# Designing a nanobody against a Natrialba halobacterial output domain-containing protein

Target, the halobacterial output domain-containing protein from Natrialba: MDSKVHQRTNSTAGSTAMGQHDYDVDHTASLAVINAVSAVADRDPTELPPLYETIDPDALDALLSEQTETGVRPEVSFSYDGYAVTVVRTETQLSVEVTE

Starting nanobody, numbered sequentially along its chain: QVQLQESGGGLVQAGGSLRLSCAASGRTSSTLLMGWFRQAPGKEREFVAAIFRLSGGTKYVDSVKGRFTISRDNSKNTVYLEMNSLKPEDTAVYYCGAQDVRRIDSDLLEGVAYWGQGTQVTVSS

Computed backbone of the complex, before any changes:
Amino acid sequence: MDSKVHQRTNSTAGSTAMGQHDYDVDHTASLAVINAVSAVADRDPTELPPLYETIDPDALDALLSEQTETGVRPEVSFSYDGYAVTVVRTETQLSVEVTE
Amino acid sequence: QVQLQESGGGLVQAGGSLRLSCAASGRTSSTLLMGWFRQAPGKEREFVAAIFRLSGGTKYVDSVKGRFTISRDNSKNTVYLEMNSLKPEDTAVYYCGAQDVRRIDSDLLEGVAYWGQGTQVTVSS
Repeated sequence: MDSKVHQRTNSTAGSTAMGQHDYDVDHTASLAVINAVSAVADRDPTELPPLYETIDPDALDALLSEQTETGVRPEVSFSYDGYAVTVVRTETQLSVEVTE
Repeated sequence: QVQLQESGGGLVQAGGSLRLSCAASGRTSSTLLMGWFRQAPGKEREFVAAIFRLSGGTKYVDSVKGRFTISRDNSKNTVYLEMNSLKPEDTAVYYCGAQDVRRIDSDLLEGVAYWGQGTQVTVSS
């Protein structure tokens, strides 16, 4: 392993973990999105709709890969499983915001 | 491209214990979960246990709950299956399997994208 999931949330009722979820950059953006939405939805990742029905996972991963860093923080936003999802790549983390 | 290597199988008497290991190498950055599956002679391969890579959540087939424990070592890309109170009906080839985030399936067996070669576990009465 060597990876950690850091969750930053506002206090919420009913165990919903909406807000920002941070992941080490050695994981793909697709994996980070699935994990964050799984936590917010309180469902196993295997029970979520296939991500490819919403966004091309290979394209998402390529856009947010460390090798595309140009001093700009790439950001992608989309709807998935009824949530607004925003993914931002920093120098050290993938940050996934899940709202609504 | 994920390669899975199992180890730890063998012959044990009923009531005994074994610990299986599965080391993953290659491009593991999109691995959703790793798990153990088994196939007894003349039977179909069946799910045994799985652990999700990021959350660490676990799932087990009912027949092994309380006897088997799946765990992971974060630094080694390795999962383990600690098998206690083994029974003759646990005899099978045990396979490590991994699901990729690009191929999600609620059927844990059908979603496996990468397989190891298997390790034999034989439990004698």

Every structure and every effect on binding described here comes from computation, not experiment.

1. What is the verdict on T31N with L33F, both in CDR1? Result: Predicted to be highly detrimental. The original side chains only graze target L31 and T46, respectively. The mutant cannot be placed reliably on the target, so contacts cannot explain the loss.

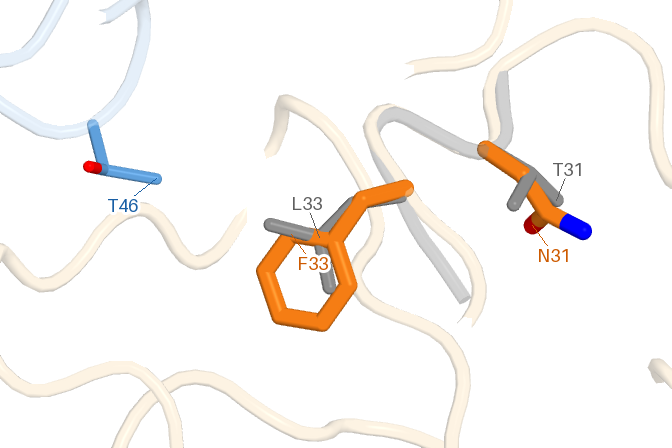
T31N and L33F near target T46, with old side chains gray, new ones orange and target residues blue. The close-ups each come from a single predicted structure, whose polar contacts are dashed; some don't hold up in repeat predictions, and the text doesn't count them.

2. How would L32M in CDR1 plus L54N in CDR2 affect target engagement? Result: Much weaker engagement is predicted. M32 keeps leucine's contact with target P45 and adds L31 and I34. However, L54 lay against target Y23, H27, L31 and N35, whereas N54 meets P45 and hydrogen-bonds to S38. CDR1 also loses hold of target T28. Giving up leucine's broad nonpolar contact may be the main cost.

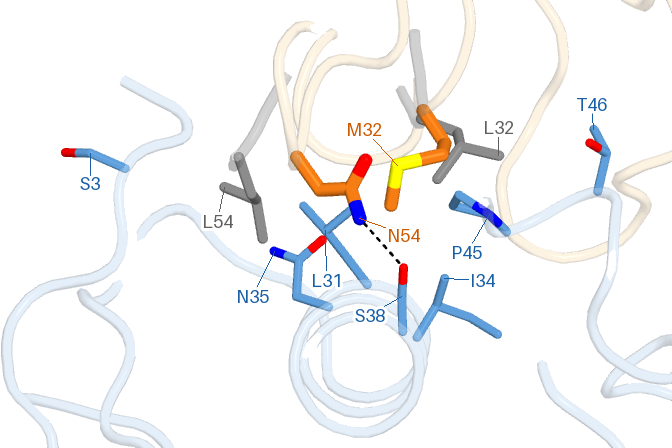
L54N and L32M with target L31, I34, N35, S38 and P45.

3. Is L54N with R102Y in CDR3 a gain, a loss or neutral? Result: A large predicted loss. Besides removing L54, this mutant sacrifices the arginine's salt bridges to target D58 and D61. No dependable bound structure emerges, and either replacement could be responsible.

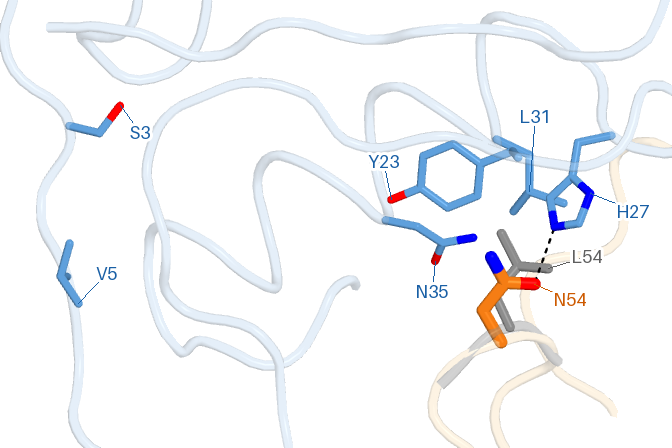
L54N with target Y23, H27, L31 and N35.

4. Should I expect I104Y in CDR3 to boost binding? Result: Yes, a boost is predicted. Tyrosine retains isoleucine's contacts with target I34 and T46, reaches P50, and hydrogen-bonds to Y80 and the backbone of P49 and L51. The longer side chain probably fills this site more fully. This mutant becomes the best design so far.

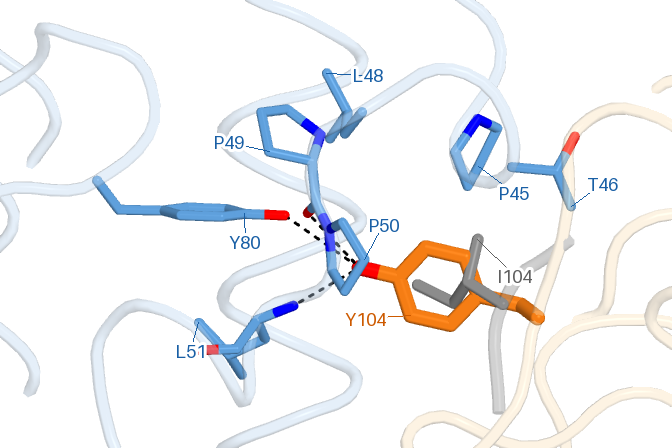
I104Y with target T46, P49, P50, L51 and Y80.

5. Does L54F with D105S in CDR3 strengthen binding? Result: No, modelled binding gets weaker. F54 keeps target Y23 and N35 but loses H27 and L31, while position 105 only brushes target T46 with either residue. A flat ring may fit less well than branched leucine, though the replacements are not separated.

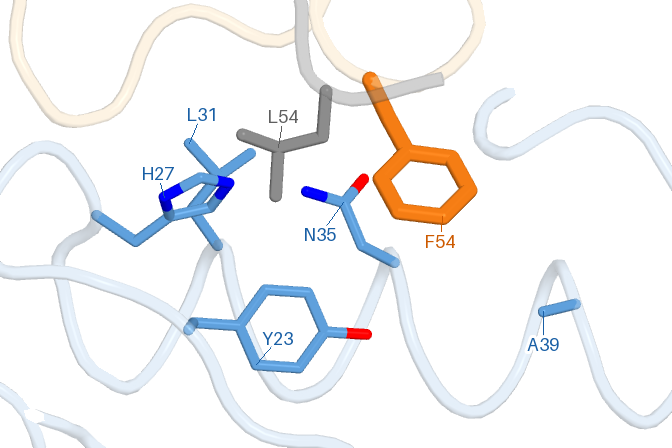
L54F with target Y23, H27, L31 and N35.

6. What would you expect from T31I with Y104Q? Result: Expect stronger binding. Position 31 remains at the fringe of target L31. Q104 gives up tyrosine's contact with target T46, but keeps I34, P50 and the hydrogen bonds, and adds a bond to the P45 backbone. Its flexible amide may suit these backbone groups, although I31 could also contribute. Both replacements are carried forward.

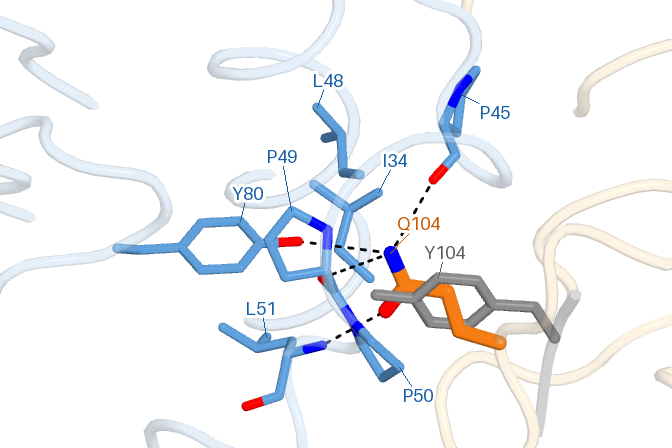
Y104Q with target I34, P45, P49, P50, L51 and Y80.

7. What is the verdict on L32S? Result: Highly detrimental in the prediction. Leucine rests against target L31 and P45, whereas serine scarcely reaches L31. Binder Q104 also loses its bond to the target L51 backbone. Serine is probably too small and polar to cover this hydrophobic patch.

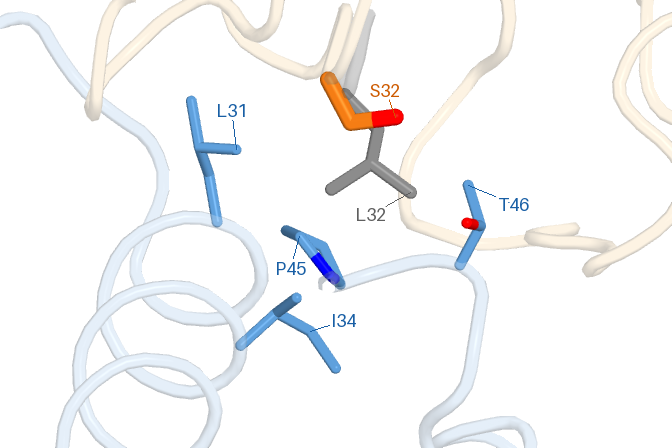
L32S with target L31, I34, P45 and T46.

8. What do R102H and L108Q, both in CDR3, mean for engagement? Result: Weaker engagement is predicted. Histidine touches target P57 and hydrogen-bonds to D58, but arginine's salt bridge to D58 is gone. Q108 largely loses leucine's contact with target T46. The loss of charge pairing, of nonpolar contact, or of both may explain the decline.

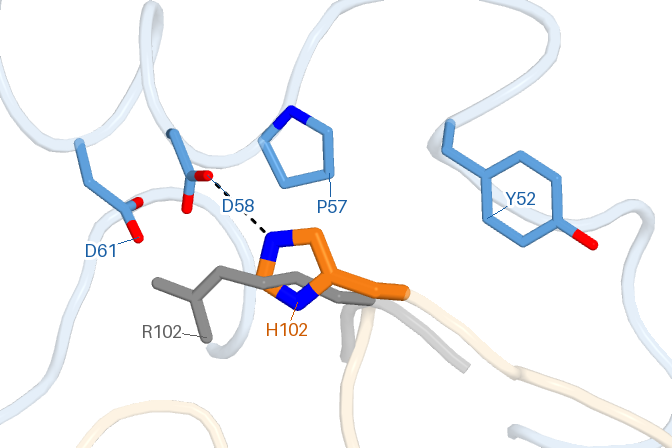
R102H with target Y52, P57, D58 and D61.

9. Would you label Q104A with S106R in CDR3 a gain, a loss or neutral? Result: A large computed loss. Alanine makes no lasting contact, forfeiting glutamine's hydrogen bonds and its fit against target I34 and P50. R106 preserves serine's backbone bond to target T46, so the emptied site at 104 is the likelier cause.

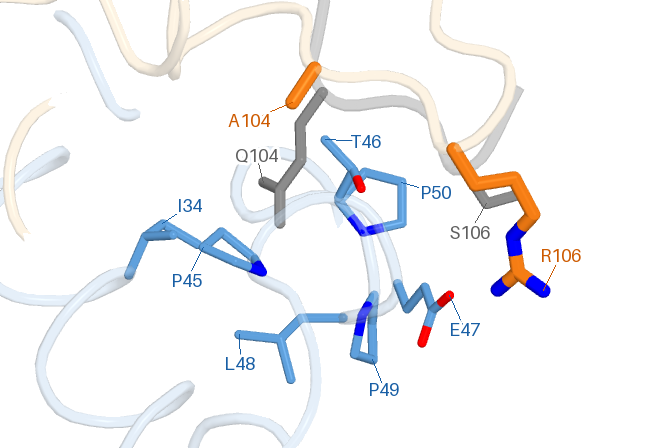
Q104A and S106R with target I34, P45, T46, P49 and P50.

10. Should I expect a boost from S29G in CDR1 with R53L in CDR2? Result: Yes, the prediction improves. In the best design so far, S29 only skims the target around T28, whereas G29 hydrogen-bonds to T28 through its backbone. Position 53 goes from grazing target L31 to no stable contact, and binder L32 gains target I34. Glycine may let CDR1 settle closer, but the credit belongs to the pair, and both are kept.

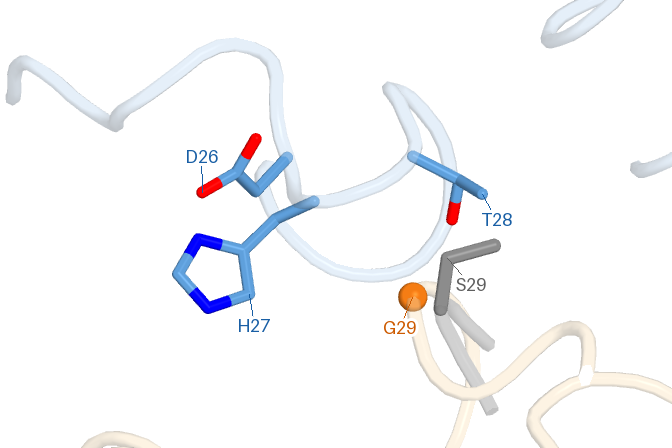
S29G with target D26, H27 and T28.

11. Does Q104Y strengthen binding in this background? Result: No, predicted binding weakens. Tyrosine still bonds to target Y80 and the P49 backbone, but trades P50 for T46, and backbone bonds to P45 and L51 for a bond to L48. Binder S106 loses its backbone bond to target T46. This lone replacement supports glutamine's role in mutant 6, and suggests that the rigid ring is harder to accommodate.

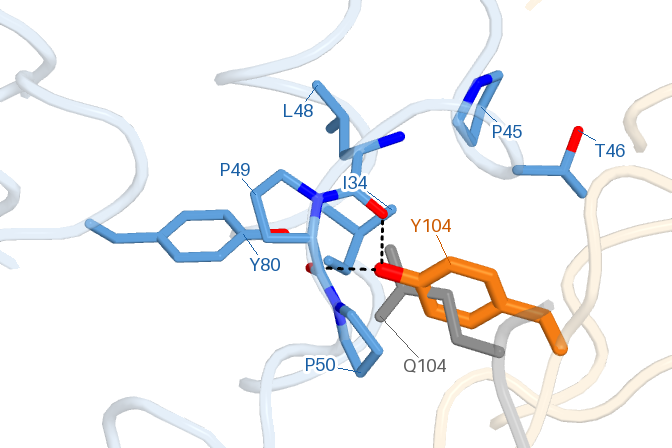
Q104Y with target I34, T46, L48, P49 and Y80.

12. What would you expect from L33F alone? Result: Expect roughly unchanged binding. The ring presses against target T46, which leucine hardly reached, but binder L32 loses target P45, perhaps offsetting the gain. This casts suspicion on T31N in mutant 1, although the background differs. L33 stays.

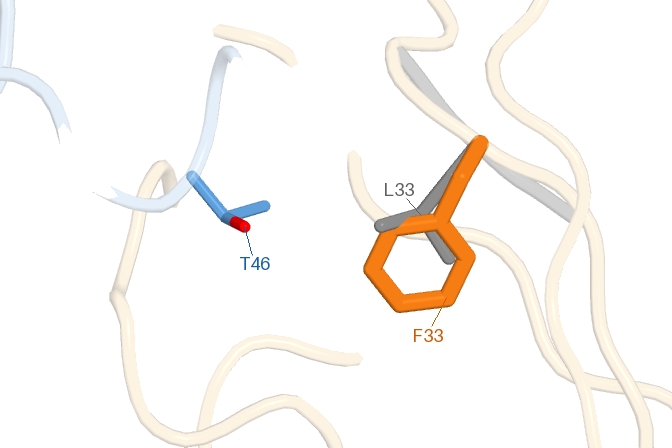
L33F with target T46.

13. What is the verdict on L32F? Result: Predicted to be detrimental. Phenylalanine keeps target P45 and gains T46, but abandons L31 and I34. Binder Q104 and S106 also lose bonds to the target backbone. Together with L32S, this suggests that the site needs leucine's shape as well as its hydrophobicity.

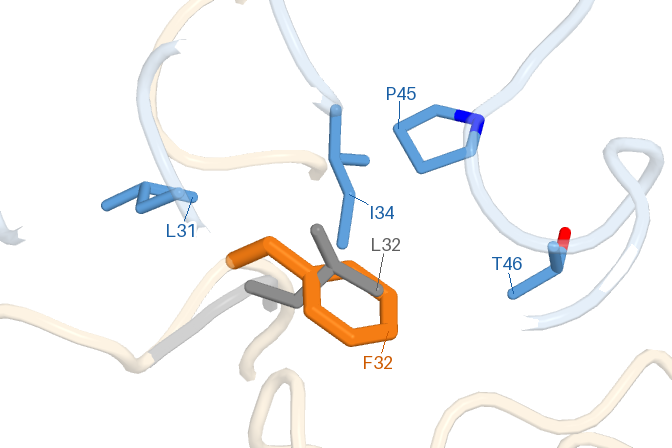
L32F with target L31, I34, P45 and T46.

14. What is the consequence of Q104M for engagement? Result: Essentially no predicted change. Methionine loses glutamine's hydrogen bonds and nestles against target I34, P45, T46 and L48. Nonpolar contact apparently can stand in for those bonds, so length and flexibility may be what this site rewards. Q104 is retained.

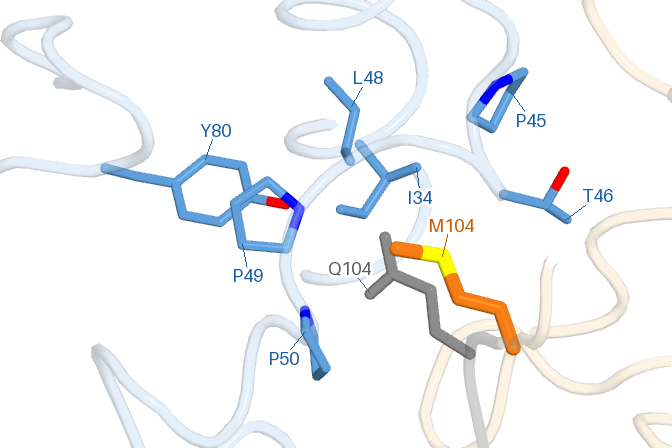
Q104M with target I34, P45, T46, L48 and P50.

15. Is Q99Y with D105I, both in CDR3, a gain, a loss or neutral? Result: A large modelled loss. Both original residues only graze target T46. I105 now lies against it, while Y99 has no lasting contact. Binder Q104 loses target I34 and Y80, and binder S106 loses its backbone bond, suggesting that the pair disturbs the loop's shape.

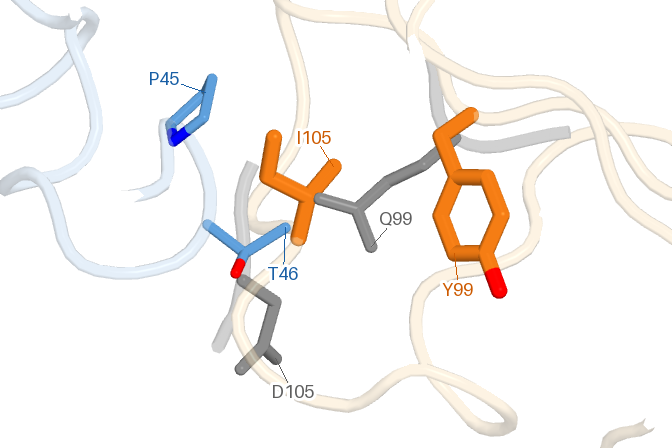
D105I and Q99Y with target P45 and T46.

16. Should I expect L32S with L54P to boost binding? Result: No, expect a steep decline. S32 surrenders target I34 and P45 and scarcely meets L31, while P54 keeps only target N35. Binder Q104 also loses target I34 and Y80. Much hydrophobic contact disappears, but L32S was already very costly alone, so proline's share is uncertain.

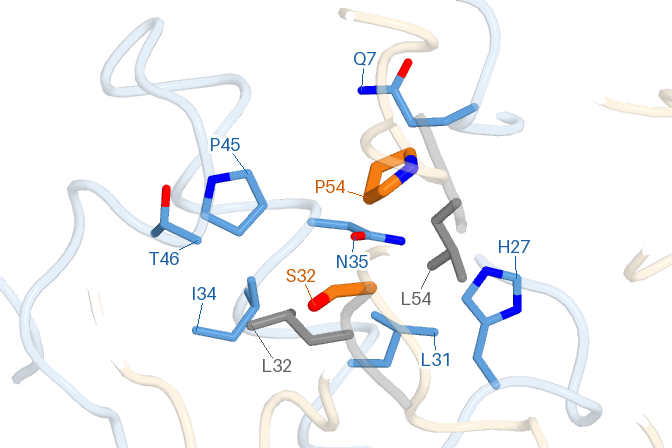
L54P and L32S with target H27, L31, I34, N35 and P45.

17. Does K59Y in CDR2 with V101S in CDR3 strengthen binding? Result: No, predicted binding stays about the same. Y59 exchanges lysine's salt bridge to target D44 for a hydrogen bond and close contact. S101 loses valine's contact with target I34, but stays against S30 and L31 and hydrogen-bonds to both. These exchanges may balance out, and neither replacement is kept.

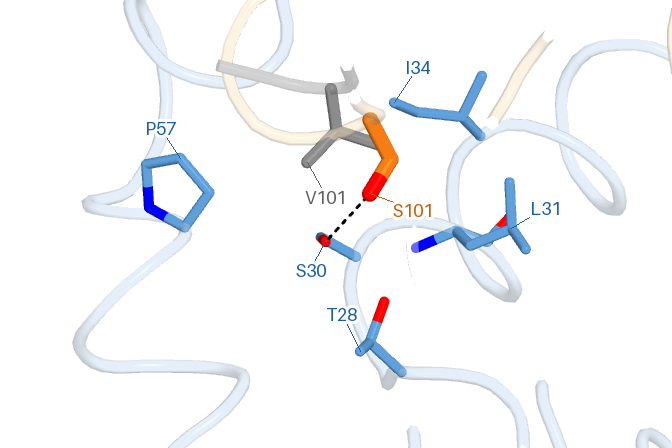
V101S with target S30, L31 and I34.

The best design overall is mutant 10, carrying S29G, T31I, R53L and I104Q. It is predicted to bind far better than the start, with a confidently modelled interface.

Final sequence: QVQLQESGGGLVQAGGSLRLSCAASGRTGSILLMGWFRQAPGKEREFVAAIFLLSGGTKYVDSVKGRFTISRDNSKNTVYLEMNSLKPEDTAVYYCGAQDVRRQDSDLLEGVAYWGQGTQVTVSS

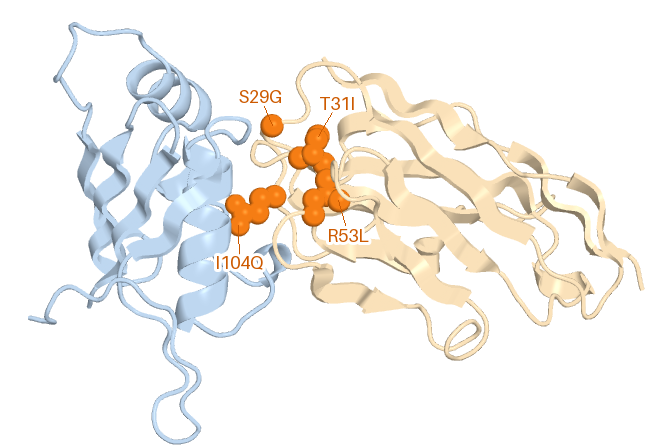
The final complex, with the target pale blue, the binder pale orange and side chains that differ from the start as orange spheres.

What does this target want from a binder? The predictions favor leucine at binder position 32, covering target L31, I34 and P45, and a long, flexible side chain at 104. Glutamine there bonds to target Y80 and the backbone of P45, P49 and L51, while methionine does about as well through nonpolar contact.

With less certainty, since they changed only in pairs, the predictions favor leucine at 54 against target Y23, H27, L31 and N35, arginine at 102 against target D58, and glycine at 29 beside target T28. Binder F52, never varied, covers target D44 to T46, and binder S106 and L108 also hold T46. Positions 59 and 101 appear to tolerate polar alternatives, at least together.

The predictions argue against serine or phenylalanine at 32, short side chains at 104, and replacing L54 or R102. They also counsel care at 31, 99 and 105, where residues that hardly touch the target may still support the loops that do.